A nanobody against a Lactobacillus substrate-binding domain-containing protein

The target is a substrate-binding domain-containing protein from Lactobacillus, and the sequence shown may be one domain of it. The binder is a nanobody of 124 residues. Both chains are numbered sequentially from the first residue shown.

Target sequence: MGRKKKIIIIAGAKEDYYPISDRIKGMIRVFNTFDSKFDLRSLSASDSIIAKKIAILQFLKDDKYDAICCTDDITALLAKECADYLGKVPLITGFDGSHLIQSLFPNLISARQHTKEIAELMCDLLLRQINDPSVSLESVYTLPVSLINQN

Starting nanobody sequence: QVQLQESGGGLVQAGGSLRLSCAASEHTSSIIAMGWFRQAPGKEREFVAAIIWLVDSTYYADSVKGRFTISRDNAKRTQYLQMSSLKPEDTAVYYCAAATGVIRLSYSDDYDYWGQGTQVTVSS

Predicted complex (target, then binder):
């Protein structure tokens, strides 16, 4: 019997928050491309931490997931605590690359934006416009992100 | 239990348009995805389109991409399939489906609830 991997996506907020929605769409596109089985659950952004943990425990108790894909690092930390409580060891991913969350969850796989380089570029573009108002700037600039994986 | 009610099927000339609707009864908070499948006589049921309920993300079979649009109205617990540029090959019974558990979007076996089907016939 081939062992089919099961994945749960846990959204830290409802779909009307644009960055969360785009992260979910990206995850589903990949899973659909590979015919992966997935489940999708969301938390309420206004819920207390305790309420969020109770919800995640309910998501995890009746099924065995090989991976938990969270839309943000805070949700990933809560999912790790819930999985530990249930005696489960899924692979867990997050988003943001938060230094604080990385100190609490060192082996979390997450995507980090390079905030220093973003700030440097924004200031450089500002100064170019100040010094020469006729300068032609691009409408969109793209900077890479880093995948943080300390496993 | 979720009950699905399809409507909007019928006869249309090639090149024409139809809009199918599928209303879900009662509580839909457990639904992850809704989709459309179709079955022509003597053929296997095939995937047409799906929508992820939480994020309004849409997925299409290659044969209908660009011609069909799936959408939803969360307040009415209803999904829609707008079919345009219809071809005789689109003639089939169209089934609405919903999934509440772990899913692969194009796999009919992963959908838990099914409507009764609605006939779409596209004449030459």

No binding measurement enters this account: the structures are models, and every effect described is a prediction.

The site on the target combines a greasy surface with a charged rim. Ile24 and Ile28 lie on helices, together with Ser21, Lys25 and Asn32. Phe38, Asp39, Leu40 and Ser42 lie on strands, as does Lys6. The loop residues Lys4, Asp35, Ser36 and Lys37 supply most of the remaining charge. In the starting model, the nanobody's CDR2 covers the helices and part of the strands: Ile52 rests against target Ile28 and Phe38, Leu54 against Glu15, Leu40 and Ser42, Val55 against Glu15 and Ile24, Ser57 against Lys25, and Tyr59 against Ile28. CDR3 runs along the strand edge and the loop, where Ile103 pairs backbone to backbone with target Phe38. CDR1 contributes Ile32, which touches target Asp39. The variants below are taken in order, each compared with the current lead, which at the outset is the starting nanobody.

The first variant carries Ile52Leu, in CDR2. In this variant, recognition of the target is predicted to be much poorer, and the starting nanobody remains the current lead. Ile52 sits against target Ile28 and Phe38. With Leu52 the model gives no reliable placement of the side chain, so its contacts cannot be compared. Leucine is as greasy as isoleucine and equal in size, so a loss of hydrophobic character cannot be the reason; the difference in shape may be.

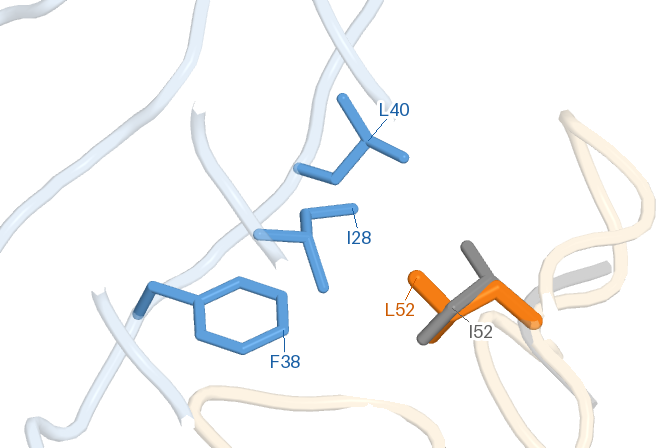
Close-up of Ile52Leu, with the old side chain in gray, the new one in orange, and target residues Ile28, Phe38 and Leu40 in blue. Each close-up shows one of several predicted models, with close polar atoms joined by dashes; the discussion ignores those that don't recur across predictions.

The next variant carries Tyr59Asn, near the end of CDR2. Carrying it, the modelled complex with the target appears less stable than the current lead, which is unchanged. Tyr59 lays its aromatic ring against target Ile28, whereas Asn59 has no dependable modelled position. A likely reason is that asparagine, smaller and polar, is a poor substitute for a ring beside a greasy isoleucine.

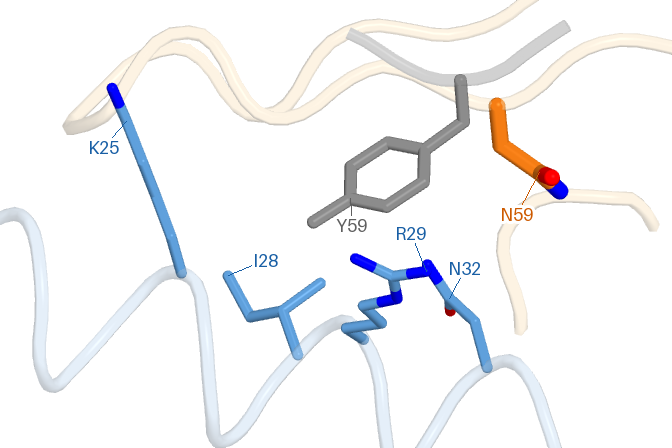
Close-up of Tyr59Asn with target residues Lys25, Ile28, Arg29 and Asn32.

Ser57Asn changes another CDR2 residue, close to the same helix. Assuming the binder acquires this mutation, the complex with the target is predicted to be less stable, and the current lead stays in place. Ser57 is a small polar residue in contact with target Lys25. The position of Asn57 is not modelled with confidence. Asparagine is also polar but bulkier, so limited room beside the lysine is a possible explanation.

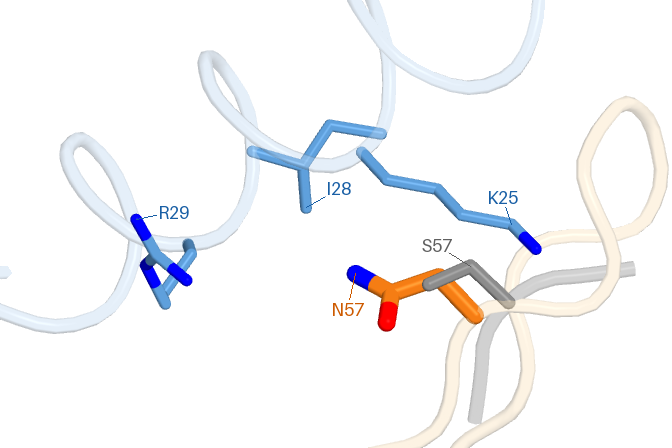
Close-up of Ser57Asn with target residues Lys25, Ile28 and Arg29.

Trp53Val replaces a large aromatic residue of CDR2 with a small aliphatic one. For this variant, predicted affinity is increased relative to the current lead, and the mutation is carried forward. Neither Trp53 nor Val53 makes a lasting contact with the target, so the contacts do not explain the gain. One possibility is that a bulky, greasy ring without a partner on the target is of little use here.

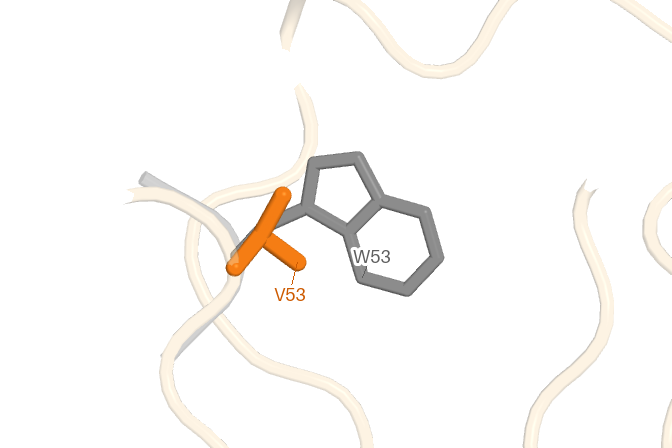
Close-up of Trp53Val, where no target residue is close enough to be drawn.

Ile52Val returns to position 52, now in the background of Val53. In this variant, recognition of the target is predicted to be intact, about equal to that of the current lead, which is kept. In the current lead Ile52 packs against target Ile28, and Val52 does the same. Valine is slightly smaller but equally hydrophobic, and like isoleucine it branches next to the backbone, which may be why the exchange is tolerated.

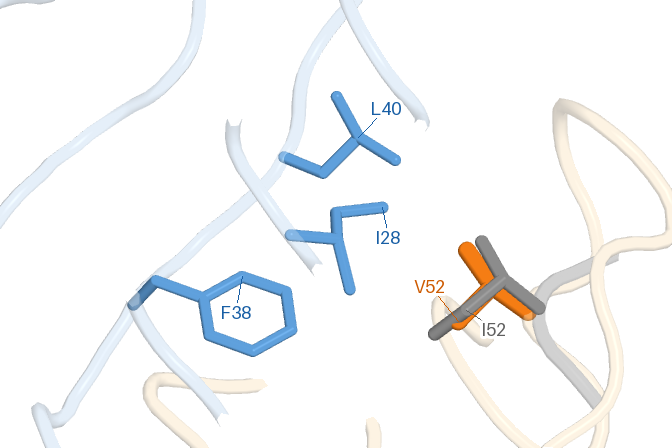
Close-up of Ile52Val with target residues Ile28, Phe38 and Leu40.

Asp110Asn lies in CDR3 and removes a negative charge while hardly changing the size of the side chain. Carrying it, the modelled complex appears far less stable than the current lead, which therefore keeps Asp110. The aspartate makes only a slight contact with target Lys37, and Asn110 cannot be placed with confidence. The loss of a negative charge near a lysine is the most likely reason, although so slight a contact does not fully account for so large an effect.

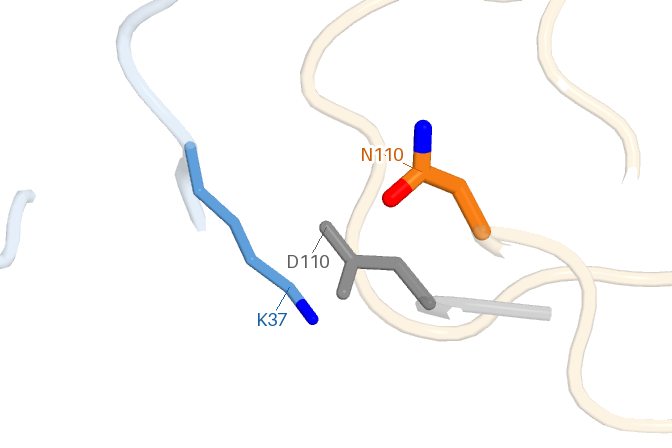
Close-up of Asp110Asn with target residue Lys37.

Ile52Tyr puts an aromatic ring at position 52. Assuming the binder acquires this mutation, the complex is predicted to be far less stable, and Ile52 stays in the current lead. Ile52 rests on target Ile28; for Tyr52 the model offers no trustworthy arrangement. Tyrosine is much larger than isoleucine and carries a polar hydroxyl group, so it probably fits this greasy contact poorly.

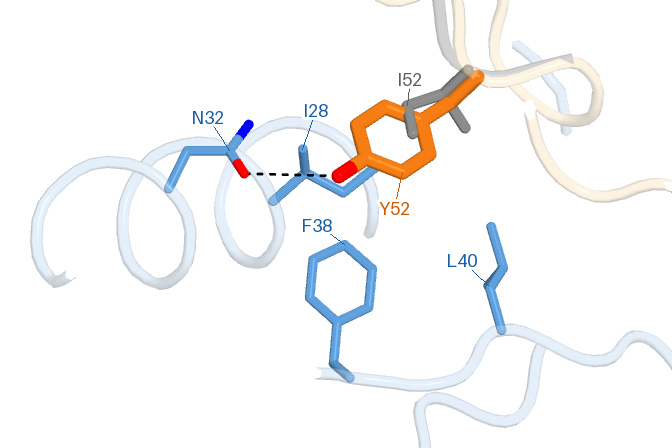
Close-up of Ile52Tyr with target residues Ile28, Asn32, Phe38 and Leu40.

Arg104Trp exchanges a positively charged CDR3 residue for a large neutral ring. For this variant, predicted affinity is strongly decreased relative to the current lead, which retains Arg104. The arginine packs against target Asp35 and Lys37, although its charge also lies close to the like charges of Lys4 and Lys37. Trp104 has no well-defined modelled contacts. The loss of a positive charge beside Asp35 may outweigh any relief from the nearby lysines.

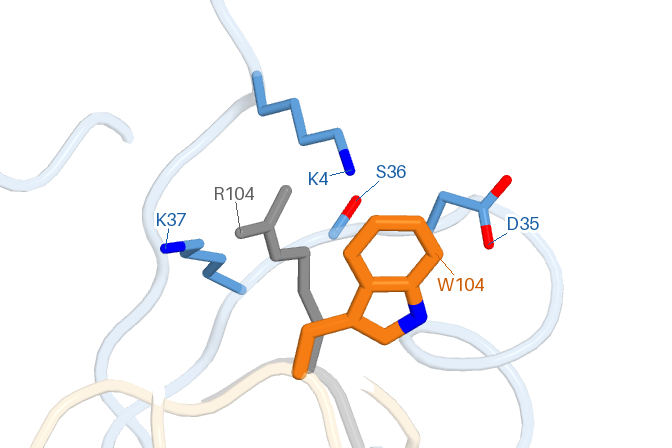
Close-up of Arg104Trp with target residues Lys4, Asp35, Ser36 and Lys37.

Ile103Leu is a conservative change in the middle of CDR3. In this variant, recognition of the target is predicted to be better, and Leu103 joins Val53 in the current lead. Both residues pack against target Phe38 and keep the backbone-to-backbone hydrogen bond with it. Elsewhere, the nanobody's Ile32 now touches target Asp39. The direct contacts of residue 103 are the same before and after, so they do not explain the gain; a better fit of the leucine shape against the phenylalanine is only a possibility.

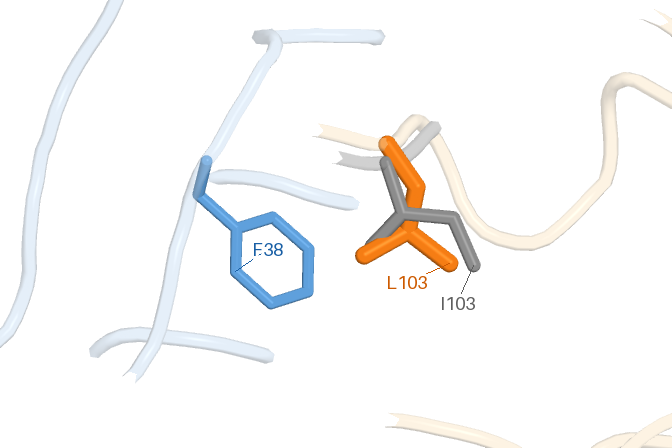
Close-up of Ile103Leu with target residue Phe38.

Val102Ala trims the neighbouring CDR3 side chain. Carrying it, the modelled complex appears more stable than the current lead, and Ala102 is carried forward. Val102 packs against target Lys6, Lys37, Phe38 and Asp39; Ala102 keeps all of these except Phe38. At the same time, the nanobody's Asp110 forms a salt bridge with target Lys37. This new pairing of opposite charges may compensate for the lost hydrophobic contact.

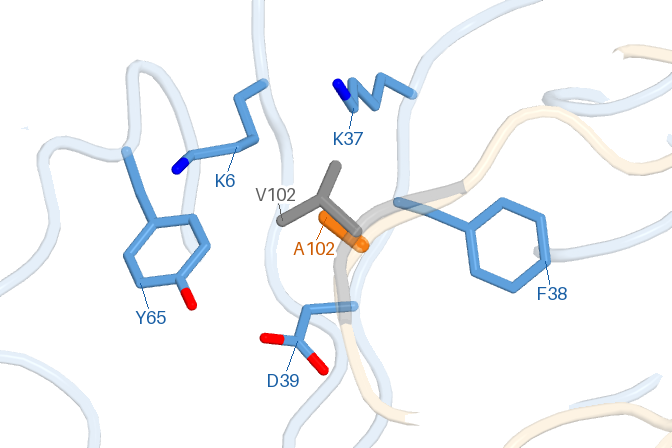
Close-up of Val102Ala with target residues Lys6, Lys37, Phe38, Asp39 and Tyr65.

Val55Ala makes a similar reduction in CDR2. Assuming the binder acquires this mutation, the complex is predicted to be far less stable, so Val55 remains in the current lead. Val55 packs against target Ser21, Ile24 and Lys25. Ala55 still touches Ile24, and its backbone forms a hydrogen bond to Ser21, but the contact with Lys25 is gone. The smaller side chain probably fills the space beside the helix less well.

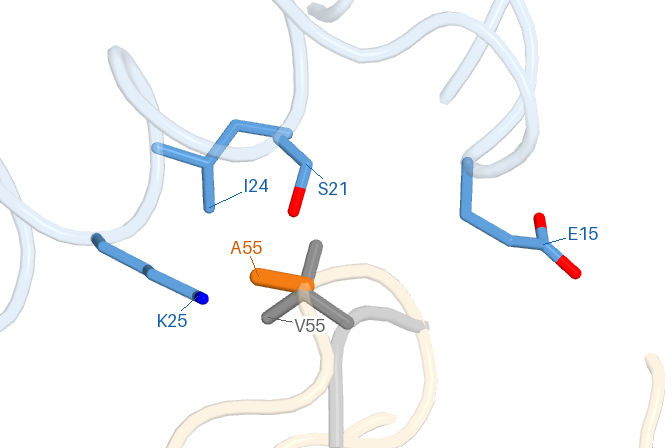
Close-up of Val55Ala with target residues Glu15, Ser21, Ile24 and Lys25.

Ala102Tyr enlarges the residue that now occupies position 102. For this variant, predicted affinity is decreased relative to the current lead, which keeps Ala102. The alanine packs against target Lys6, Lys37 and Asp39. Tyr102 keeps the two lysines, exchanges Asp39 for Phe38, and adds a side-chain hydrogen bond to the backbone of Lys5. These additions do not bring a predicted benefit, perhaps because the larger side chain is difficult to accommodate.

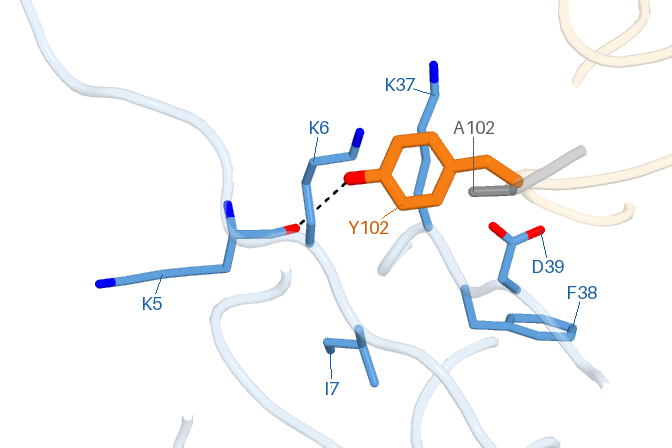
Close-up of Ala102Tyr with target residues Lys5, Lys6, Ile7, Lys37, Phe38 and Asp39.

Ser106Arg introduces a long, positively charged side chain in CDR3. In this variant, recognition of the target is predicted to be intact, about the same as before, and the current lead is unchanged. Ser106 has no lasting contact with the target. Arg106 gains a salt bridge with target Asp35 and hydrogen bonds to both the side chain and the backbone of Asn32, while the nanobody's Arg104 also comes to touch Ser36. The cost of holding a flexible side chain in place may cancel the value of these contacts.

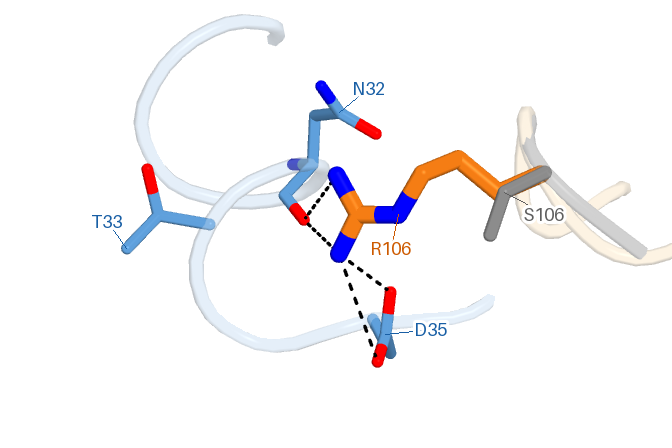
Close-up of Ser106Arg with target residues Asn32, Thr33 and Asp35.

Ile52Leu is examined again, now with Val53, Ala102 and Leu103 present. Carrying it, the modelled complex appears far less stable than the current lead, which still has Ile52. This time the leucine is placed clearly: it keeps the contacts of Ile52 with target Ile28 and Phe38 and adds Leu40, while the nanobody's Ala102 gains Phe38. The listed contacts therefore do not explain the loss.

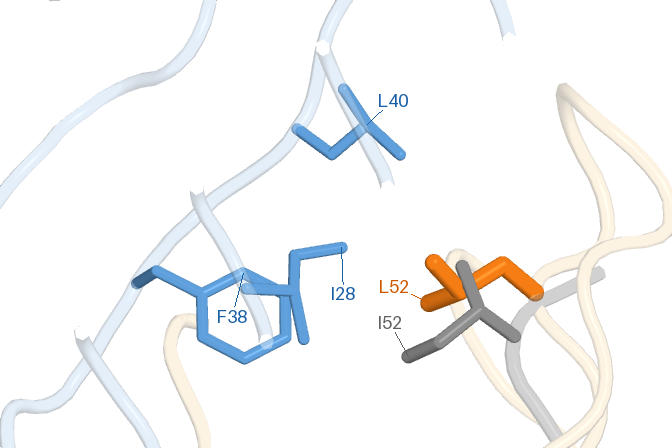
Close-up of Ile52Leu in the later background, with target residues Ile28, Phe38 and Leu40.

Ala102Arg places a positive charge at position 102. Assuming the binder acquires this mutation, the complex is predicted to be far less stable, and Ala102 is retained. The alanine lies against target Lys6, Lys37 and Asp39, whereas Arg102 finds no dependable position. Repulsion from the two lysines is a likely reason, with Asp39 apparently too little to offset it.

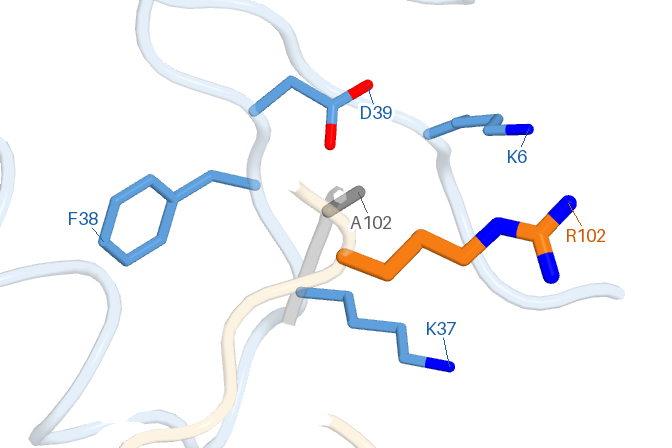
Close-up of Ala102Arg with target residues Lys6, Lys37, Phe38 and Asp39.

Val55Tyr tests a large aromatic residue at position 55. For this variant, predicted affinity is decreased relative to the current lead, which keeps Val55. Val55 packs against target Ser21, Ile24 and Lys25. Tyr55 reaches further, touching Glu15, Asp16, Ile20, Ser21 and Ile24, and its side chain forms hydrogen bonds to the backbone of Ala13 and Glu15. It loses Lys25, however, and so does the nanobody's Ser57. The bulk of the ring may disturb the neighbouring packing.

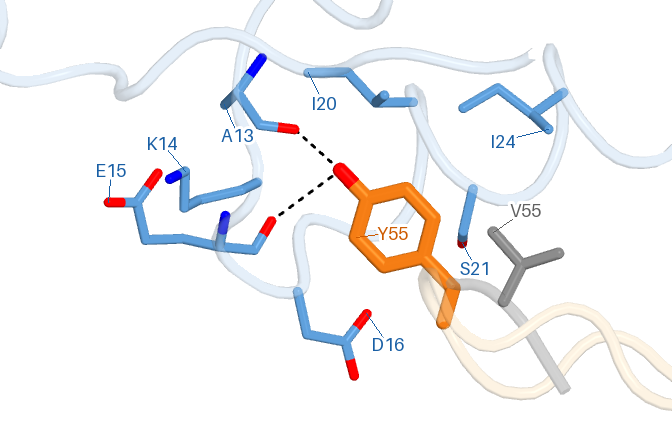
Close-up of Val55Tyr with target residues Ala13, Lys14, Glu15, Asp16, Ile20, Ser21 and Ile24.

The best design overall is thus the nanobody with Trp53Val, Ile103Leu and Val102Ala, predicted to be far better than the starting one. Its modelled interface is held with moderate confidence.

Final nanobody sequence: QVQLQESGGGLVQAGGSLRLSCAASEHTSSIIAMGWFRQAPGKEREFVAAIIVLVDSTYYADSVKGRFTISRDNAKRTQYLQMSSLKPEDTAVYYCAAATGALRLSYSDDYDYWGQGTQVTVSS

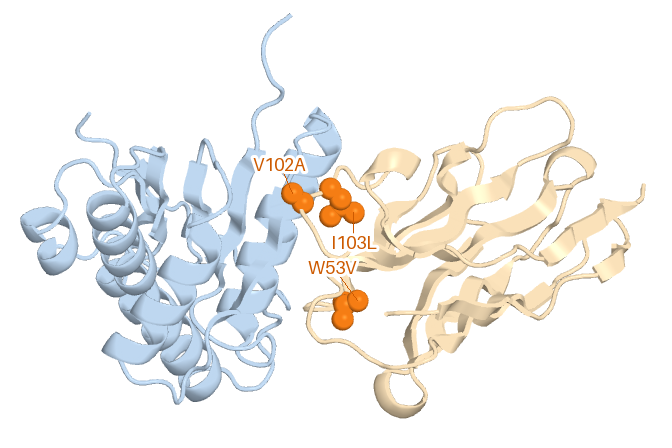
The whole final complex, with the target in pale blue, the nanobody in pale orange, and the side chains that differ from the start shown as orange spheres.

Taken together, the predictions favor a binder that meets the greasy part of this target with compact hydrophobic residues. At position 52, against target Ile28 and Phe38, isoleucine or valine is suitable, while leucine and tyrosine are best avoided. Position 55, beside Ser21, Ile24 and Lys25, favors valine: alanine appears too small and tyrosine too large. Tyrosine at 59 and serine at 57 are each preferred to asparagine. Leucine at 103 is favored over isoleucine against Phe38, though the contacts do not show why.

Around the lysines, the predictions favor a small residue at 102, where alanine is preferred to valine, tyrosine and, above all, arginine. An aspartate at 110 suits Lys37, and arginine at 104, near Asp35, is preferred to tryptophan. Position 53 has no direct partner on the target, and valine is favored there over tryptophan. Finally, additional contacts are not sufficient in themselves: Arg106, Tyr102 and Tyr55 all gain hydrogen bonds, yet none is predicted to improve on the residue it replaces.